# Designing a minibinder against an Rv3235 family protein

A lone histidine provides the only aromatic ring at this site on the Rv3235 family protein from Arcanobacterium phocae. The strands around it mix small, greasy side chains with arginines and glutamates.

The target sequence: MKAQQPIDFDDDDRFALDRPLPADIVPATTFSARIVGQAIEVLHGHRPVRQLQSWLASGVYRALVSRAGLNQRLHGPAPQTSRPVIRRIHVNHPRRRIAEVSVVVHDGFRIRAVALRLEIHRNHWIVTALEIA

The starting design, an 84-residue helical minibinder: MEEVRVIIIAKIVSFISELLNKKLSAEELLKRFIEGAREVKGDEENYRRYLNLFLVVFGVKGASEEEMRELLEQAEEELEEEEE

In silico complex, binder last:
């Protein structure tokens, strides 16, 4: 019977990313589906971008803010249609705590491919790269 | 060169999205895949991302994992021949 303690025996950072995933973490597929659907709603003007802020690295967040603002100025909000539908997701883990995710989504108007990179920060997934067609 | 890699990923995603919105035969898709793969061959990370996106494209088109593996092997052979 002993308390769980953080143990840092090694300064070699290459093994830190292969540590097991935190207990009860949301699967990368589930997290990615949610983020992609919500990001498309942001680009369409149907969701406030700041609702995604806690899940996105700052550079990713700023890029999404900028793109959503441009879309709003050029086209206004998209017509309201059905919610985005995830058609397929593929997840690859170059390290246990890094996920490279490929997504096909129908956004209500057309099919888009999306590439994400996820990293574990403070026991949850953060999007560190996001490319939406 | 991190900016160059970001630009390449964005091009890959755009290219794949264009293919998904066209009605193409399996042979036409393979030719387009090989065409796009030339830009990323020799770059392990971008090539891996390209292959993973290829898998979702063919999965959406209904290909089995066996068919996708066979198509990838054929494409890689053709890319190797072009490096001669």
């Amino acid at each position: 019977m002993k308390a769980q303690q953080p143990i840092d025996f090694d300064d070699d950072d290459r093994f830190a990313l292969d540590r097991p995933l935190p207990a009860d973490i949301v699967p990368a597929t589930t997290f990615s589906a949610r983020i992609v659907g919500q990001a498309i709603e942001v680009l369409h003007g149907h969701r406030p971008v700041r609702q995604l802020q806690s899940w996105l690295a700052s550079g990713v967040y700023r890029a999404l803010v900028s793109r959503a603002g441009l879309n709003q100025r050029l086209h206004g909000p998209a017509p309201q249609t059905s919610r985005p539908v995830i058609r397929r997701i593929h997840v690859n883990h170059p390290r246990r705590r890094i996920a490279e995710v490929s997504v096909v989504v129908h956004d209500g108007f057309r099919i888009r491919a999306v590439a994400l990179r996820l990293e574990i920060h403070r026991n949850h997934w953060i999007v560190t790269a996001l490319e939406i067609a | 060169m991190e900016e160059v890699r970001v630009i390449i990923i964005a091009k890959i995603v755009s290219f794949i999205s264009e293919l998904l919105n066209k009605k193409l035969s399996a042979e036409e898709l393979l030719k387009r895949f090989i065409e796009g793969a030339r830009e990323v061959k020799g770059d392990e990370e971008n090539y891996r991302r390209y292959l993973n996106l290829f898998l979702v494209v063919f999965g959406v088109k209904g290909a089995s994992e066996e068919e996708m593996r066979e198509l990838l092997e054929q494409a890689e052979e053709e890319l190797e021949e072009e490096e001669e």

The binder's first helix lies across target I111, A113, A115 and E131. Its third helix covers the histidine, target H90, along with R88, E100, S102 and V104. Each trial makes one or more mutations in the incumbent, the best binder so far. Every structure and change in binding here is computed, and none is measured.

Trial 1. Problem: Is the L20I, R48Y, L55I variant a better or worse binder to order? Solution: Far worse, by prediction. Binder L20 originally rests against target V104, I111 and A113, binder R48 forms a salt bridge with target E100, and binder L55 grazes target R88 and H90. The variant cannot be placed reliably, and no single mutation can be blamed. The starting design stays.

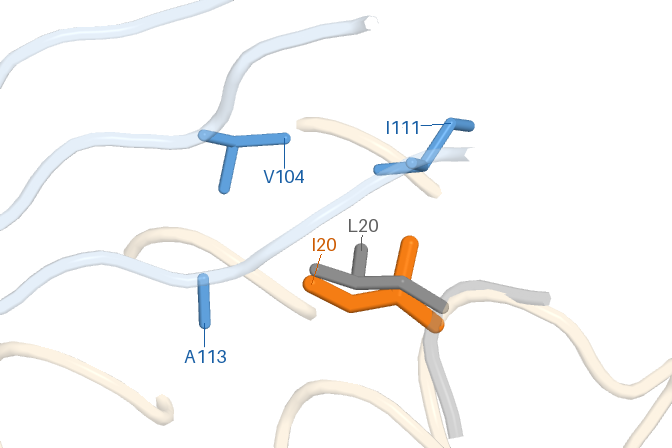
L20I beside target V104, I111 and A113, with the old side chain gray, the new one orange and target residues blue. Dashes in these pictures mark polar contacts in a single prediction; the text counts only contacts that most of the models share.

Trial 2. Problem: How do V6R, I16A and S17A affect recognition of the target? Solution: Predicted recognition improves. Binder V6 only brushes target E131, whereas the longer, positive R6 forms a salt bridge with it. The alanines give up snug contact and a hydrogen bond at target A113. Elsewhere, binder L53 gains a backbone hydrogen bond with target S102, and binder V56 reaches target I89. The charge pair may drive the gain, but it is not isolated. All three mutations carry forward.

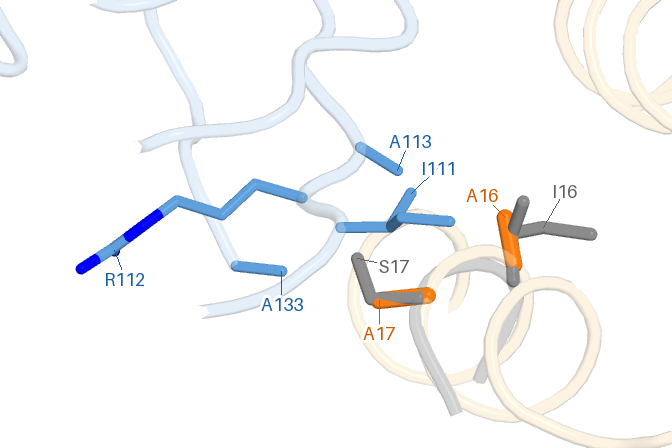
S17A and I16A near target I111, R112, A113 and A133.

Trial 3. Problem: What is the verdict on R48Y: tighter, looser or the same? Solution: Much looser, as modelled. The salt bridge to target E100 disappears, the tyrosine finds no lasting partner, and binder V56 loses target I89. A neutral ring apparently cannot replace a positive charge opposite this glutamate. The incumbent stays.

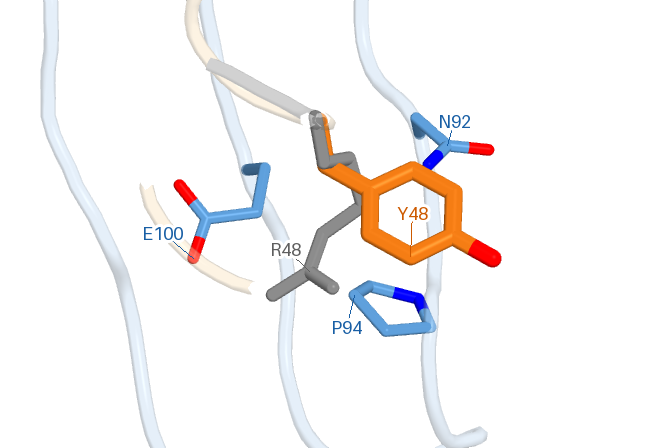
R48Y near target N92, P94 and E100, with the old binder laid onto the new pose.

Trial 4. Problem: Would N21F, R48S and V60K tighten or loosen the grip? Solution: They are predicted to loosen it sharply. In the incumbent, binder N21 hydrogen-bonds to the backbone of target I111, binder R48 pairs with target E100, and binder V60 nestles against target R87, R88 and V104. No trustworthy arrangement emerges for the variant, which is dropped. Losing polar partners could hurt, as could putting lysine beside arginines.

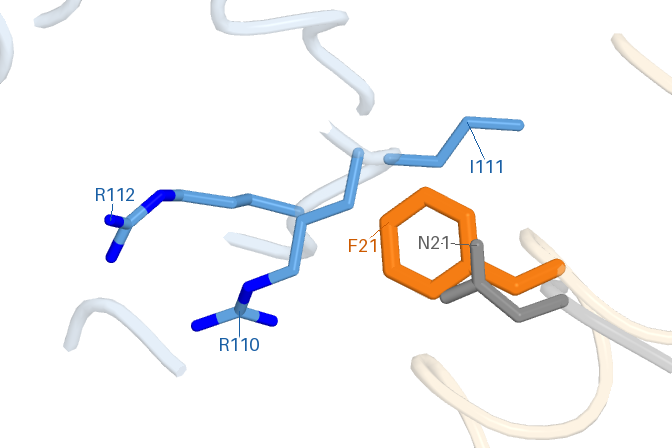
N21F near target R110, I111 and R112, overlaid on the earlier pose.

Trial 5. Problem: Is binding lower or higher after E45G, R48L and E65M? Solution: Computed binding is far lower. Glycine removes a negative charge near target E100, but leucine removes the salt bridge to it. Binder position 65 stays off the interface, while binder L20 gains contact with target A113. Given trial 3, the missing arginine is a likely culprit, though glycine may also weaken the helix. None is kept.

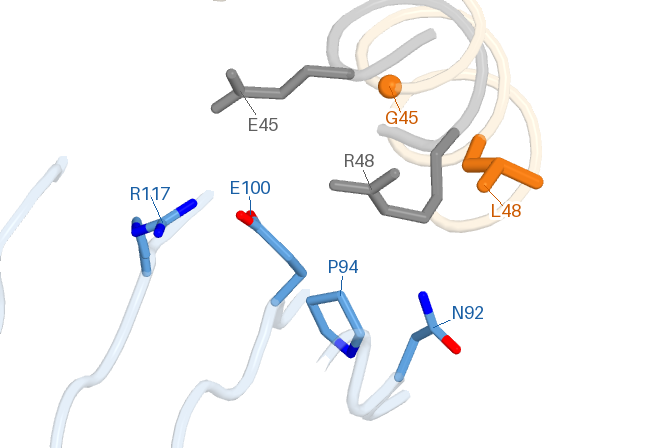
R48L and E45G near target N92, P94, E100 and R117.

Trial 6. Problem: How does L53H rate as a modification? Solution: Most likely very harmful to predicted binding. The histidine still touches target S102 and adds target A115, but the backbone hydrogen bond with S102 is gone. A polar ring may sit poorly in a space that suits leucine. Binder L53 stays.

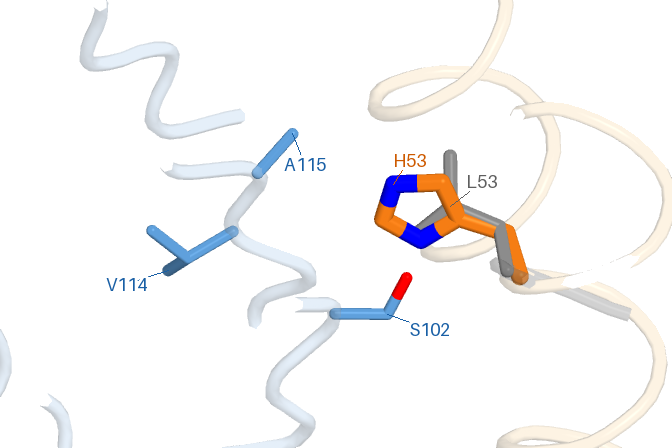
L53H beside target S102, V114 and A115.

Trial 7. Problem: Does V13L bind better or worse than the incumbent? Solution: Worse; expected binding drops steeply. Binder V13 fits against target A113, A115, E131 and A133, while the leucine variant has no dependable placement. Alanines let a helix approach closely, so even one extra carbon may crowd this spot. Valine is retained.

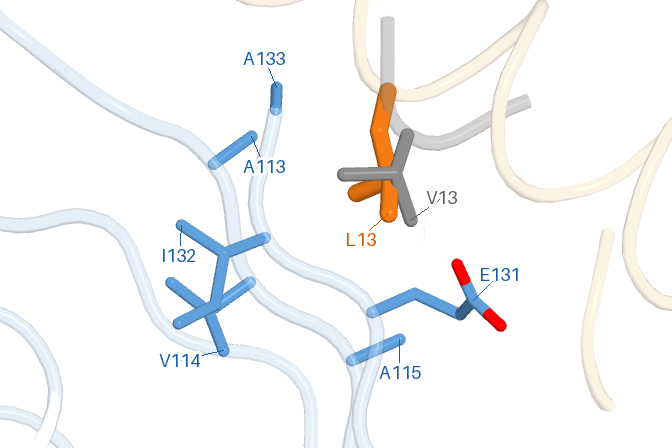
V13L among target A113, V114, A115, E131, I132 and A133.

Trial 8. Problem: What do V13A, A17L and L55Y do to recognition? Solution: Modelled recognition suffers badly. The mutations shrink the well-seated binder V13, enlarge binder A17 where it skims target I111, A113 and A133, and replace the leucine touching target H90. The resulting complex is too uncertain to read. A cavity, crowding or both could be responsible, and the incumbent stands.

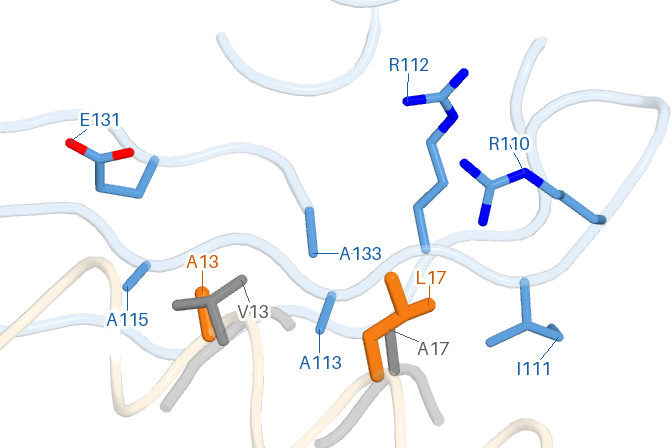
V13A and A17L with target R110, I111, R112, A113, A115, E131 and A133.

Trial 9. Problem: Tighter, looser or unchanged with A16K, E45F and N52W? Solution: Far looser, by prediction. Beforehand, binder A16 lightly touches target A113, binder E45 sits near target E100, and binder N52 leans on target H90. Each replacement is bulkier, so crowding is plausible, but there is no reliable complex to show it. All are discarded.

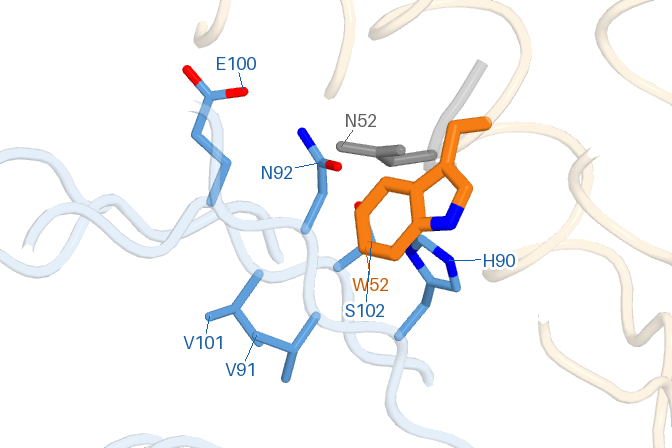
N52W near target H90, V91, N92, E100, V101 and S102, overlaid on the earlier pose.

Trial 10. Problem: Would R6I, R49A and N52H strengthen or weaken the hold? Solution: They weaken the predicted hold greatly. Isoleucine cannot reproduce binder R6's salt bridge to target E131. Alanine lacks the reach of binder R49, which lies against target E100 and hydrogen-bonds to the backbone of target L116. Binder N52, beside target H90, becomes a ring. With no convincing placement, these effects cannot be separated, and the incumbent remains.

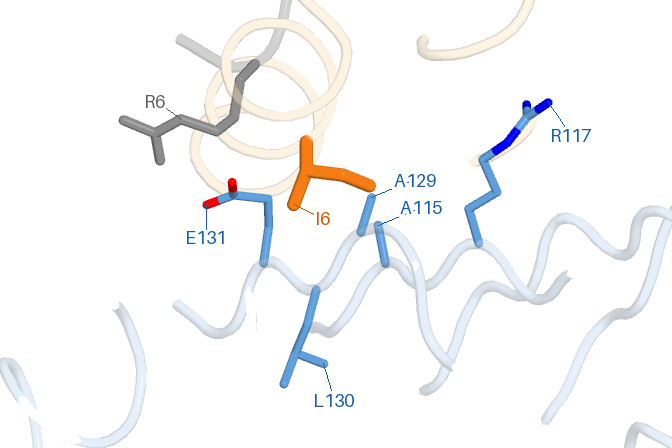
R6I near target A115, R117, A129, L130 and E131, overlaid on the earlier pose.

Trial 11. Problem: Does R6F leave binding lower or higher? Solution: Much lower, as computed. Phenylalanine cannot form a salt bridge with target E131, and the variant finds no clear seat. This supports keeping R6 for its charge. However, the starting design docks with valine here, so the ring's bulk or the alanines from trial 2 may also matter.

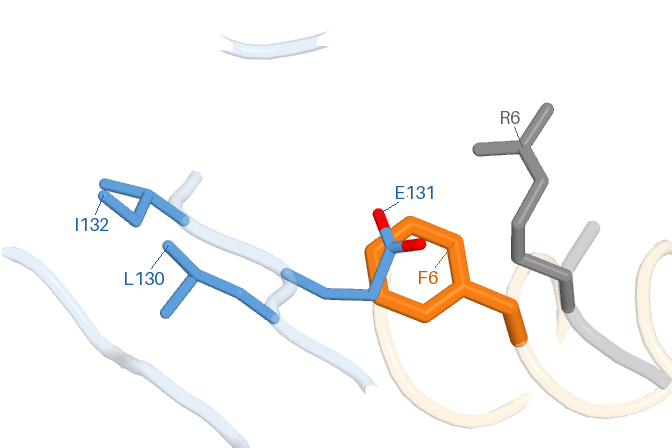
R6F near target L130, E131 and I132, overlaid on the earlier pose.

Trial 12. Problem: Is L53A beneficial, harmful or neutral? Solution: Strongly harmful, the prediction suggests. Binder L53 sits against target S102, and trimming it leaves the docking uncertain. Together with L53H, this implies that the position needs both bulk and a nonpolar surface. Leucine stays.

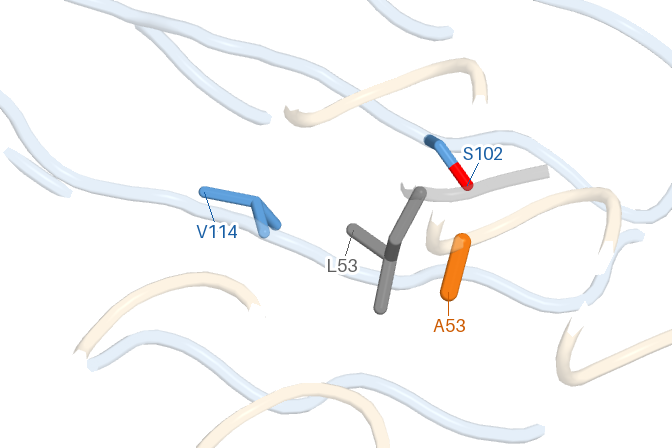
L53A near target S102 and V114, overlaid on the earlier pose.

Trial 13. Problem: Would L55I be a better or worse variant to order? Solution: Better; predicted binding improves greatly. Both side chains rest on target H90, and binder V13 now also meets target V114. Isoleucine branches closer to the backbone and may subtly reseat the binder, though the contacts do not explain so large a gain. L55I joins the incumbent. Its poor showing in trial 1 may reflect its companions, particularly R48Y.

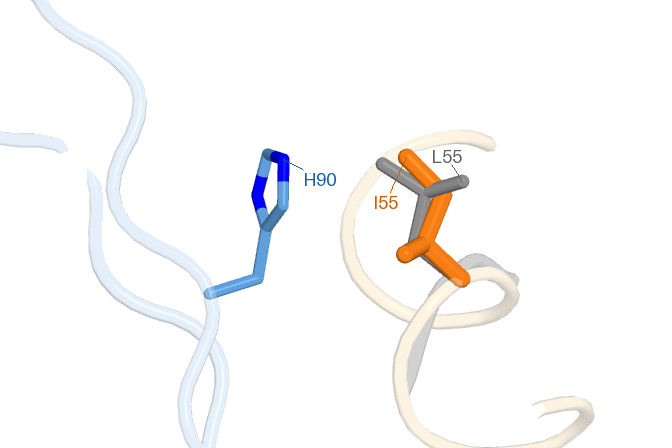
L55I beside target H90.

Trial 14. Problem: How does V60A affect recognition? Solution: Predicted recognition looks essentially the same. Alanine keeps contact with target V104 but lets go of target R87 and R88, while binder V13 loses target V114. These contacts seem dispensable, which also argues against V114 alone explaining trial 13. The incumbent keeps V60.

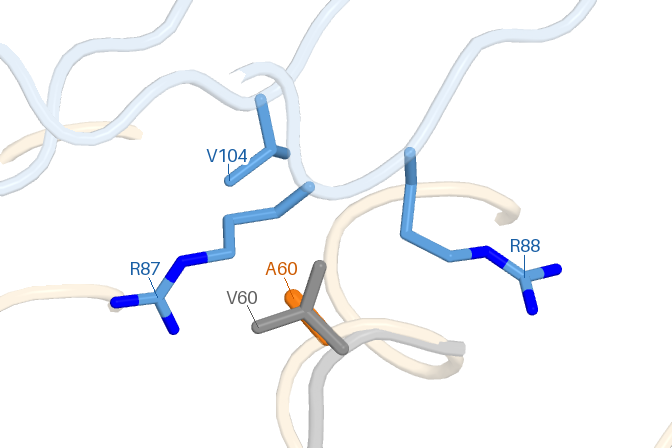
V60A beside target R87, R88 and V104.

Trial 15. Problem: What is the verdict on A16Y, L20R and V60Y? Solution: Much looser binding is expected. Binder L20 covers the nonpolar target V104 and I111, an awkward place for a charge. The tyrosines add bulk near target A113 and near target R87, R88 and V104. Any of these could interfere, but the variant's position is unresolved. It is set aside.

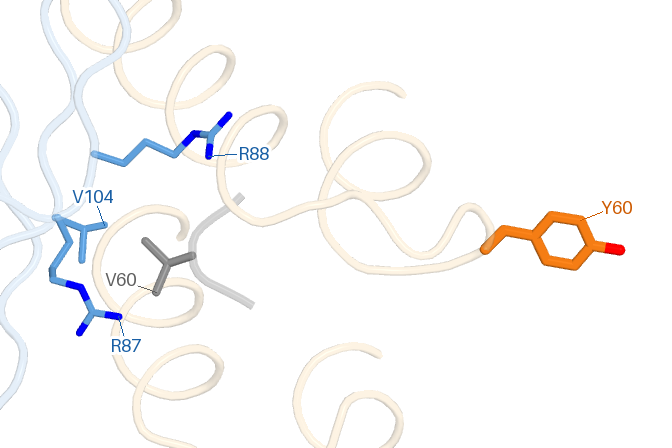
V60Y near target R87, R88 and V104, overlaid on the earlier pose.

Trial 16. Problem: Would A10L, A16S and N52A tighten or loosen the grip? Solution: The modelled grip loosens severely. Binder A10 lies against target E131, where leucine may not fit, and shortening binder N52 could uncover target H90. Serine adds polarity at a glancing contact with target A113. Without a credible complex, the cause remains open, and the incumbent holds.

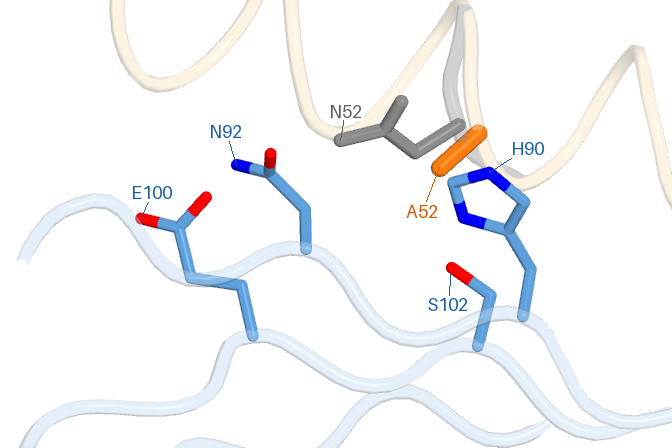
N52A near target H90, N92, E100 and S102.

Trial 17. Problem: Is binding lower or higher after L20A? Solution: Lower, by prediction. Alanine still touches target I111 but no longer reaches target V104, and binder V13 loses target V114 and A115. Binder A17 gains contact with target A113, and binder G59 a backbone hydrogen bond with target R88. These apparently do not make up for leucine's reach, so L20 stays.

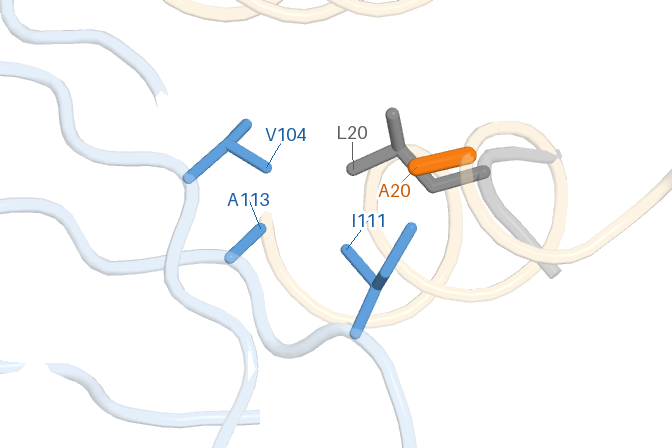
L20A beside target V104, I111 and A113.

The best design overall comes from trial 13. It carries V6R, I16A, S17A and L55I, and is predicted to bind far better than the start, with a confidently modelled interface.

Its sequence: MEEVRRIIIAKIVSFAAELLNKKLSAEELLKRFIEGAREVKGDEENYRRYLNLFIVVFGVKGASEEEMRELLEQAEEELEEEEE

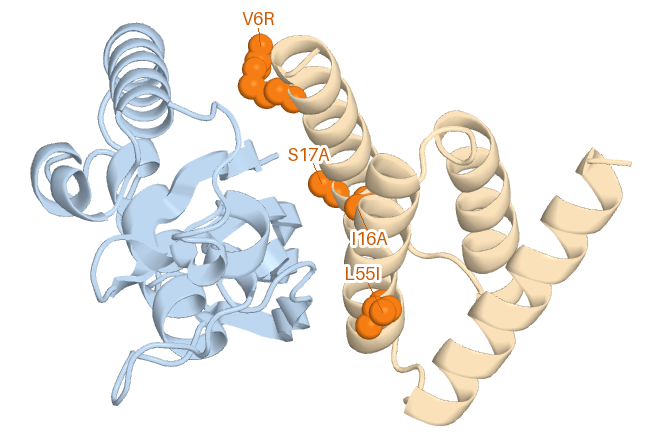
The final complex, with the target pale blue, the binder pale orange and side chains that differ from the start as orange spheres.

What does this target want? The predictions favor arginines at binder positions 6 and 48, opposite target E131 and E100, together with closely fitted nonpolar side chains. On the first helix, these are valine at 13 over the target's alanines and leucine at 20 across target V104 and I111. On the third, they are leucine at 53 against target S102 and isoleucine at 55 against target H90.

Alanine appears acceptable at binder positions 16, 17 and 60. Binder A10, N21, R49 and N52 change only in combinations, and I9 and V56 are untested, so their contacts are sensible to preserve but of unknown individual value. The predictions argue against neutralizing either salt bridge, enlarging position 13, trimming the leucines at 20 and 53, or putting a polar ring at 53.